A phenylalanine in a surface loop, with prolines and an arginine nearby, is the most distinctive residue of the site considered here. The target is an L,D-transpeptidase family protein from Sphingomonas, possibly a single domain of it.

Target sequence: MKKILTAGFGLLLASCATAPVQRAPIVDVPVVVINPLTMAAEREAALKFGSTAIRPGEYRMLPAAAIPKNGPVSILVSLRNQKTYVYKSGVLVAMSTSSHGTADHPTDPGKWTILQKKPFHRSNKYSNAPMPFMQRLDKWGRAFHAGVVPGYPASHGCIRLPAPMAKALYGMTKIGDVVEIEA

The starting design is a 72-residue minibinder: PPEVVFSGGSKPDLALKQLMRMIESEAPVAELRRFLNDFLAEQDVTPAERETIEELYRFAERYIREQHHHHQ

The predicted pose of the binder on its target:
Amino acid sequence: MKKILTAGFGLLLASCATAPVQRAPIVDVPVVVINPLTMAAEREAALKFGSTAIRPGEYRMLPAAAIPKNGPVSILVSLRNQKTYVYKSGVLVAMSTSSHGTADHPTDPGKWTILQKKPFHRSNKYSNAPMPFMQRLDKWGRAFHAGVVPGYPASHGCIRLPAPMAKALYGMTKIGDVVEIEA
Amino acid sequence: PPEVVFSGGSKPDLALKQLMRMIESEAPVAELRRFLNDFLAEQDVTPAERETIEELYRFAERYIREQHHHHQ
Repeated sequence: MKKILTAGFGLLLASCATAPVQRAPIVDVPVVVINPLTMAAEREAALKFGSTAIRPGEYRMLPAAAIPKNGPVSILVSLRNQKTYVYKSGVLVAMSTSSHGTADHPTDPGKWTILQKKPFHRSNKYSNAPMPFMQRLDKWGRAFHAGVVPGYPASHGCIRLPAPMAKALYGMTKIGDVVEIEA
Repeated sequence: PPEVVFSGGSKPDLALKQLMRMIESEAPVAELRRFLNDFLAEQDVTPAERETIEELYRFAERYIREQHHHHQ
């Protein structure tokens, strides 16, 4: 009865699963690189900032003198890395931690553009959440904004940035700027 | 390597966290203003940090004022 509930068997069987990540079978389909933009961003960030290791709520930005004066701004959000990367004229100029949507309220990968900018916004959809330095990405109200970045996905689909980073990004961008969200 | 700006546990983020709590608790605007004044007096902030904190305060103040109008 109690000895039949021997959790030890379950624990012992679990130890047999110490093998590395499951090997995918060899299949006759092209290998698609997942997260190619994130990989490229991390390489450039390592060169520019010396390390890509940053803690929740942290960000790195080039000094103003080192940021290109002209050219478009584009943004990459890496959901896997929980980071947002900012480019000016194709040159990486900032890397920030970010907090995106929970599993129940996901932030969707894809190509977006900044549709609307408001320095202060209140979400009409999710508990009237306050959204300082809001930059809207879709018609459902998902946006960049300043918010707590706790080190895990914590929003209803918006991308939260540390307040100084959210303000800096708001000041750099224009409506129509490209935002790529990569898993 | 170029000089980088680094922020973690920054004064603006601390202020934002408290302002968000005050918004959630529907604090009166007078309490928000007192918080701002006390925070800026107690913390050693740069001019850029001060500017950001004051913008966050104005956001919270506007949000609270709009909330009171909806409830009346």

It meets the target through an N-terminal loop and its first and third helices. Each step makes a substitution in the template, meaning the best design so far. All structures and binding outcomes are computational predictions, and none has been measured by experiment.

## Step 1: E to I at position 3

The variant with E to I at position 3 should bind much more tightly than the template. In the binder's N-terminal loop, E3 rests against target P63, whereas I3 lies against target F49. Binder V4 also gains a backbone hydrogen bond with target M61. An aliphatic side chain plausibly suits this nonpolar patch better than a carboxylate. The variant becomes the template.

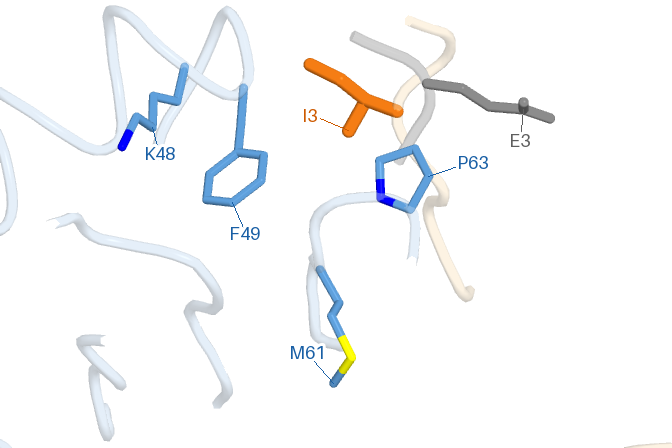
E to I at position 3 near target F49, M61 and P63, with the old side chain gray, the new one orange and target residues blue. In every panel, a dashed line is a polar contact in that particular model; the description keeps to bonds found in a majority of the models.

## Step 2: R to H at position 62

With R to H at position 62, predicted binding is far weaker. R62, in helix 3, lies against target F120, while H62 keeps no steady contact. Arginine can lay its long chain and flat charged head over an aromatic ring, and histidine probably lacks the reach. The template keeps R62.

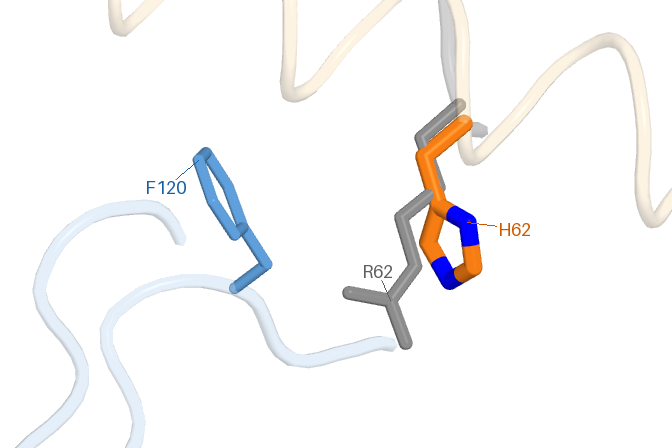
R to H at position 62 beside target F120.

## Step 3: I to M at position 23

Changing I to M at position 23 gives a greatly improved binder in the model. Both side chains touch target P130 from helix 1. Flexible methionine may fit the proline ring better, but the contacts do not explain the gain. The backbone bond between binder V4 and target M61 disappears, so it seems dispensable. The template now carries I3 and M23.

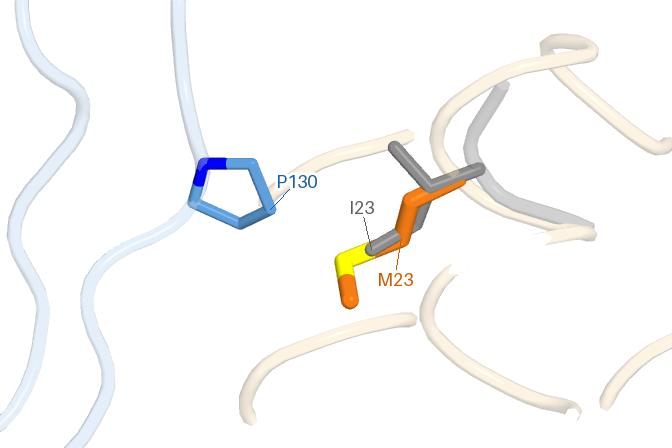
I to M at position 23 beside target P130.

## Step 4: F to G at position 6

The variant with F to G at position 6 should bind about as well as the template. F6, in the N-terminal loop, only grazes target E58, Y59 and R60. G6 forms a backbone hydrogen bond with target Y59, and binder V4 regains its bond to target M61. The ring may contribute little, or these bonds may offset its removal. F6 stays.

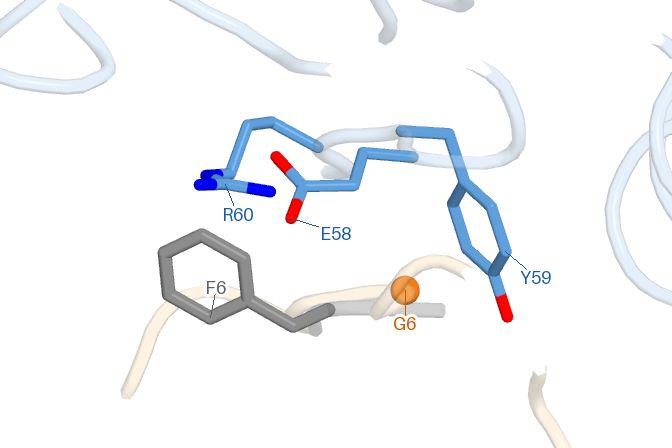
F to G at position 6 near target E58, Y59 and R60.

## Step 5: Y to I at position 63

With Y to I at position 63, computed affinity falls steeply. From helix 3, Y63 touches target F120, R122, N128 and P130, and hydrogen-bonds to the N128 backbone. I63 reaches only R122. Binder R62 and E66 also lose target F120, and binder Q67 loses its bond to R122, suggesting that tyrosine helps seat this end of the helix. Y63 is retained.

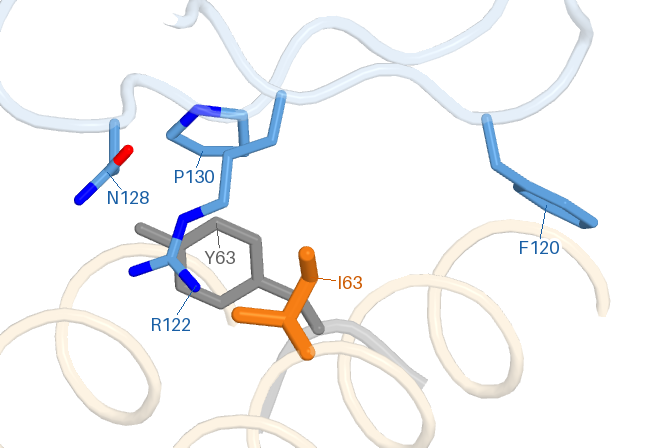
Y to I at position 63 among target F120, R122, N128 and P130.

## Step 6: Y to Q at position 63

Changing Y to Q at position 63 yields a severely compromised binder in the model. Q63 touches target F120 and R122 but not N128 or P130. Binder F59 trades target P130 and M131 for P119 and F133, and binder L16 loses target G147. Glutamine can donate a hydrogen bond, yet apparently cannot match the reach and flat surface of tyrosine. The template is unchanged.

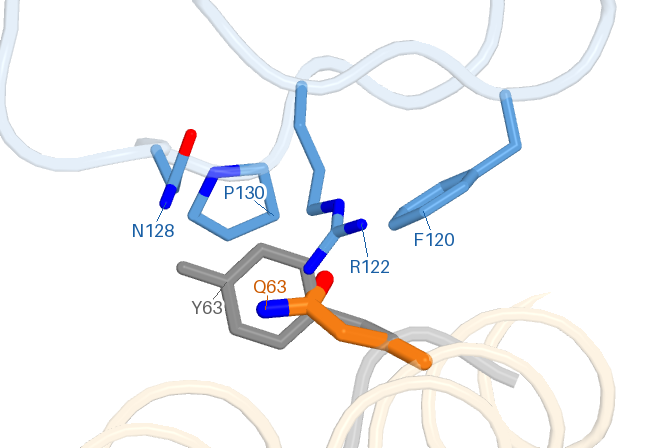
Y to Q at position 63 among target F120, R122, N128 and P130.

## Step 7: E to P at position 55

The variant with E to P at position 55 should bind less tightly than the template. E55, in helix 3, contacts target F133 and K167 and forms a salt bridge with the lysine. P55 keeps only F133, and binder E51 loses its own bridge to K167. Both the lost charge pairing and proline's tendency to distort helices could contribute. E55 stays.

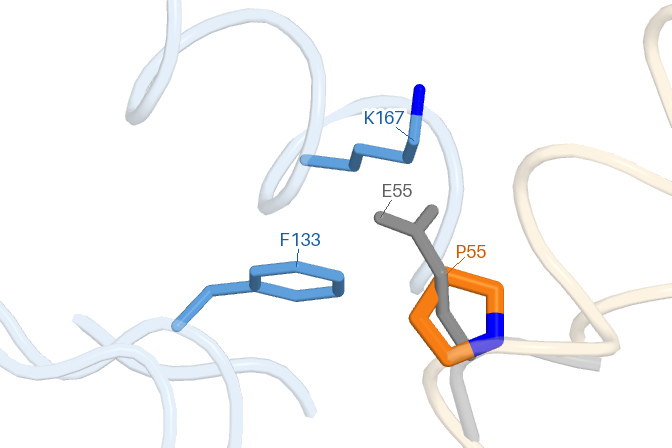
E to P at position 55 near target F133 and K167.

## Step 8: Q to E at position 67

With Q to E at position 67, predicted binding is essentially unchanged. Late in helix 3, Q67 hydrogen-bonds to target R122, while E67 rests against it and forms a salt bridge. Water competes for exposed charges, which may explain why the bridge offers no advantage. The template keeps Q67.

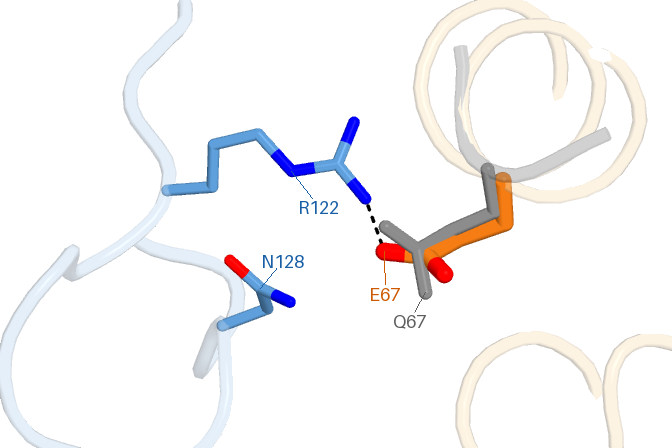
Q to E at position 67 near target R122 and N128.

## Step 9: E to M at position 51

Changing E to M at position 51 produces a much poorer binder by prediction. E51, in helix 3, forms a salt bridge with target K167. The variant cannot be placed reliably on the target, so its contacts are unknown. Methionine offers lysine no good polar partner, which is a possible cause. The substitution is dropped.

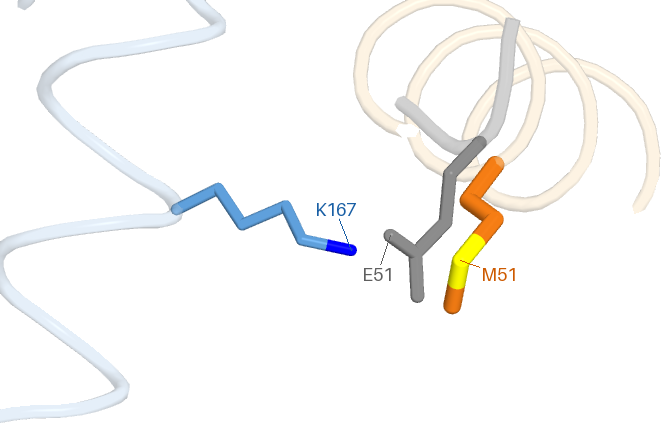
E to M at position 51 beside target K167.

## Step 10: E to S at position 51

The variant with E to S at position 51 should match the template in affinity. A hydrogen bond from S51 replaces the salt bridge to target K167. Taken with the methionine result, this suggests that the position needs a polar partner for the lysine, though not necessarily a charge. E51 remains.

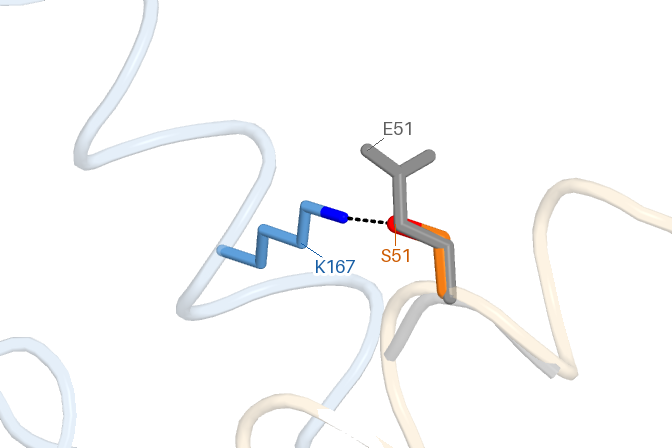
E to S at position 51 beside target K167.

## Step 11: V to I at position 4

With V to I at position 4, computed binding stays about the same. Both loop residues merely brush target R60 and M61, so the added carbon probably finds little to cover. A new hydrogen bond involving backbone, between binder Y63 and target R122, brings no evident benefit. V4 is kept.

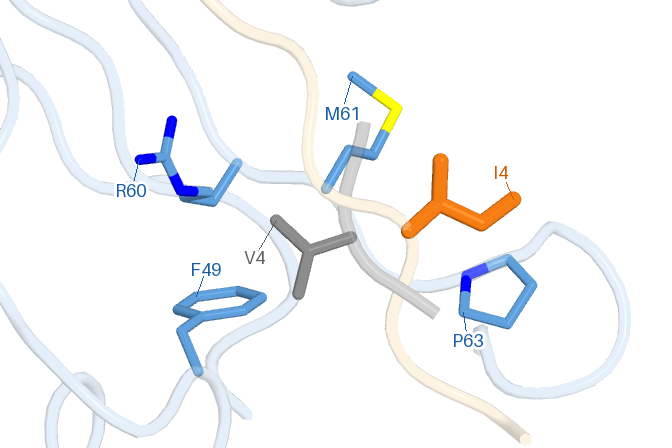
V to I at position 4 near target F49, R60, M61 and P63.

## Step 12: Y to E at position 63

Changing Y to E at position 63 gives a far weaker binder in the model. E63 touches target F120 and forms a salt bridge with target R122, but gives up N128 and P130. Binder F59 and L16 also lose target P130 and G147, respectively. Aliphatic, amide and acidic replacements all forfeit the N128 bond and the P130 contact, so tyrosine's ring and hydroxyl may work together. Y63 stays.

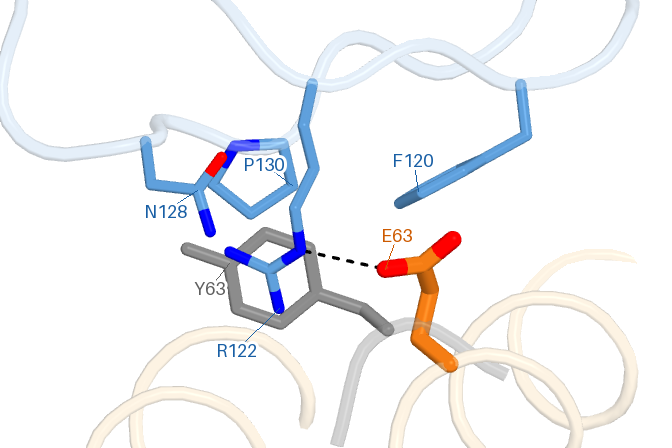
Y to E at position 63 among target F120, R122, N128 and P130.

## Step 13: P to V at position 12

The variant with P to V at position 12 should bind more weakly than the template. Either residue contacts target P164 from helix 1, but the neighbors change. Binder D13 loses target P162 and its hydrogen bond to the A163 backbone, and binder L16 loses target A146. Proline's rigidity probably helps position the start of this helix. P12 is retained.

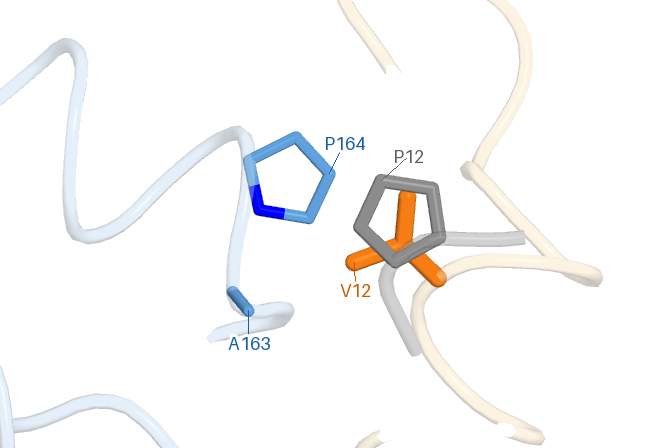
P to V at position 12 near target A163 and P164.

## Step 14: F to K at position 59

With F to K at position 59, predicted affinity drops sharply. From helix 3, F59 nestles among target F120, P130, M131 and P132. The lysine variant has no dependable modeled position on the target. Replacing a ring with a charge in such nonpolar surroundings is likely to be costly. The template keeps F59.

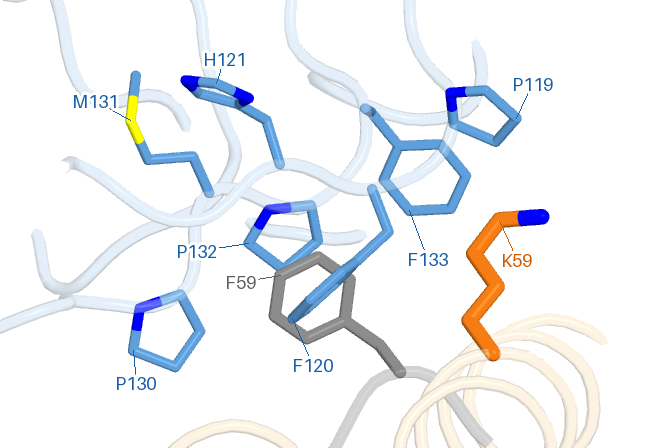
F to K at position 59 among target F120, P130, M131 and P132.

## Step 15: L to W at position 16

Changing L to W at position 16 leaves a heavily compromised binder by prediction. L16, in helix 1, lies against target A146 and G147, and the variant's binding arrangement is uncertain. Such small target residues bring the backbone close, perhaps leaving no room for tryptophan. L16 stays.

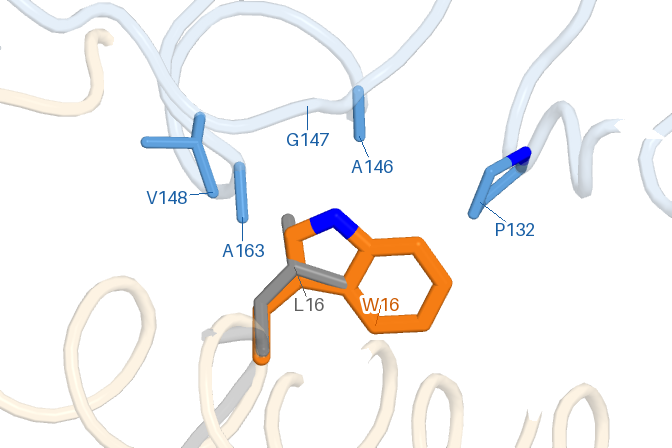
L to W at position 16, laid onto the earlier design's pose, near target P132, A146, G147 and V148.

## Step 16: V to Y at position 4

The variant with V to Y at position 4 should bind about as tightly as the template. V4 makes only glancing contact with target R60 and M61, and Y4 makes none that persists. As with isoleucine, the side chain here seems to matter little. V4 remains.

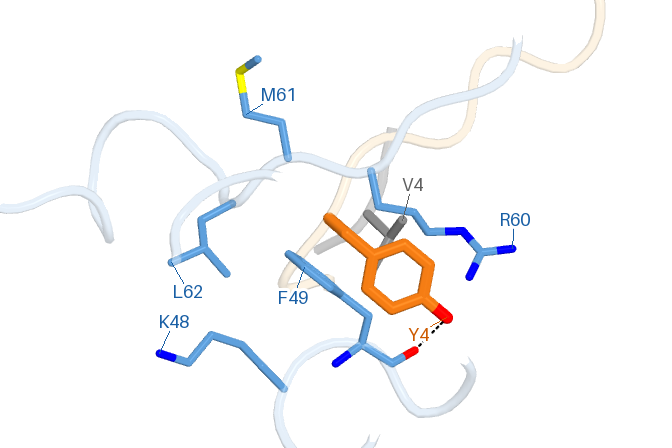
V to Y at position 4 near target F49, R60 and M61.

## Step 17: R to E at position 62

With R to E at position 62, computed binding is much weaker. E62 only skims target F120, and binder Y63 and E66 lose that ring as well. Shorter than arginine and negatively charged, glutamate is probably a poor partner for an aromatic face. R62 is retained.

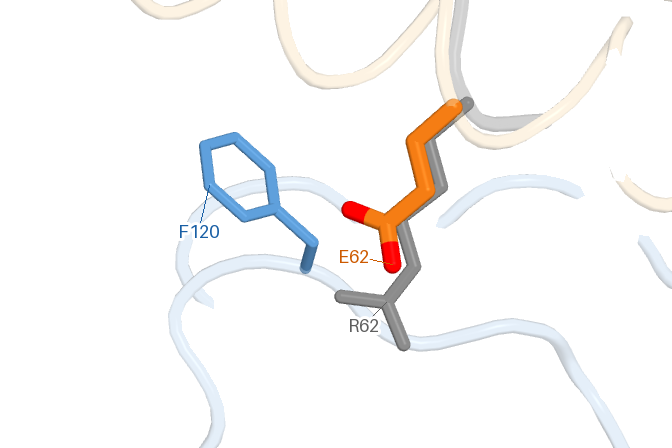
R to E at position 62 beside target F120.

## Step 18: R to H at position 62

Changing R to H at position 62, now in a template containing M23, again gives a far poorer binder in the model. H62 fails to hold the contact that R62 makes with target F120. Agreement across both backgrounds supports the inference that arginine's reach matters. The template keeps R62.

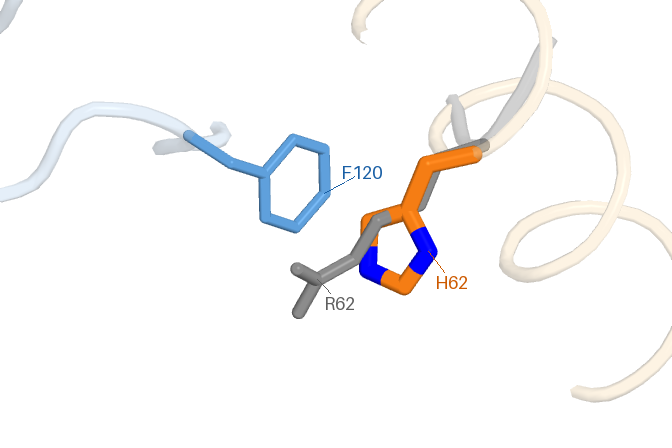
R to H at position 62 beside target F120.

## The resulting design

The best design carries E to I at position 3 and I to M at position 23. It is predicted to bind far more tightly than the starting design, with a confidently modeled interface.

Final sequence: PPIVVFSGGSKPDLALKQLMRMMESEAPVAELRRFLNDFLAEQDVTPAERETIEELYRFAERYIREQHHHHQ

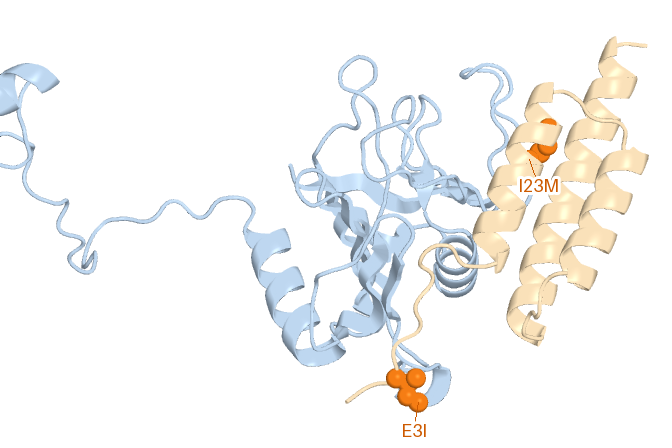
The final complex, with the target pale blue, the binder pale orange and side chains that differ from the start as orange spheres.

## What the target wants

The predictions favor a helix 3 that surrounds target F120. Binder F59 supplies a nonpolar ring, R62 a long cationic side chain, and Y63 a ring whose hydroxyl can reach the target N128 backbone. Target K167 is best met by glutamate at binder position 55 and a polar residue, glutamate or serine, at 51.

In helix 1, the models favor proline at 12, a moderate hydrophobic residue such as leucine at 16, and methionine at 23 against target P130. Isoleucine is preferred to glutamate at binder position 3, although I3 has no steady contact in the final model, leaving its role uncertain. Binder positions 4, 6 and 67 tolerate the replacements tried.

The predictions argue against shorter side chains at binder positions 62 and 63, lysine at 59, tryptophan at 16, valine at 12, methionine at 51 and proline at 55. They also suggest that a new salt bridge does not make up for lost aromatic packing at this site.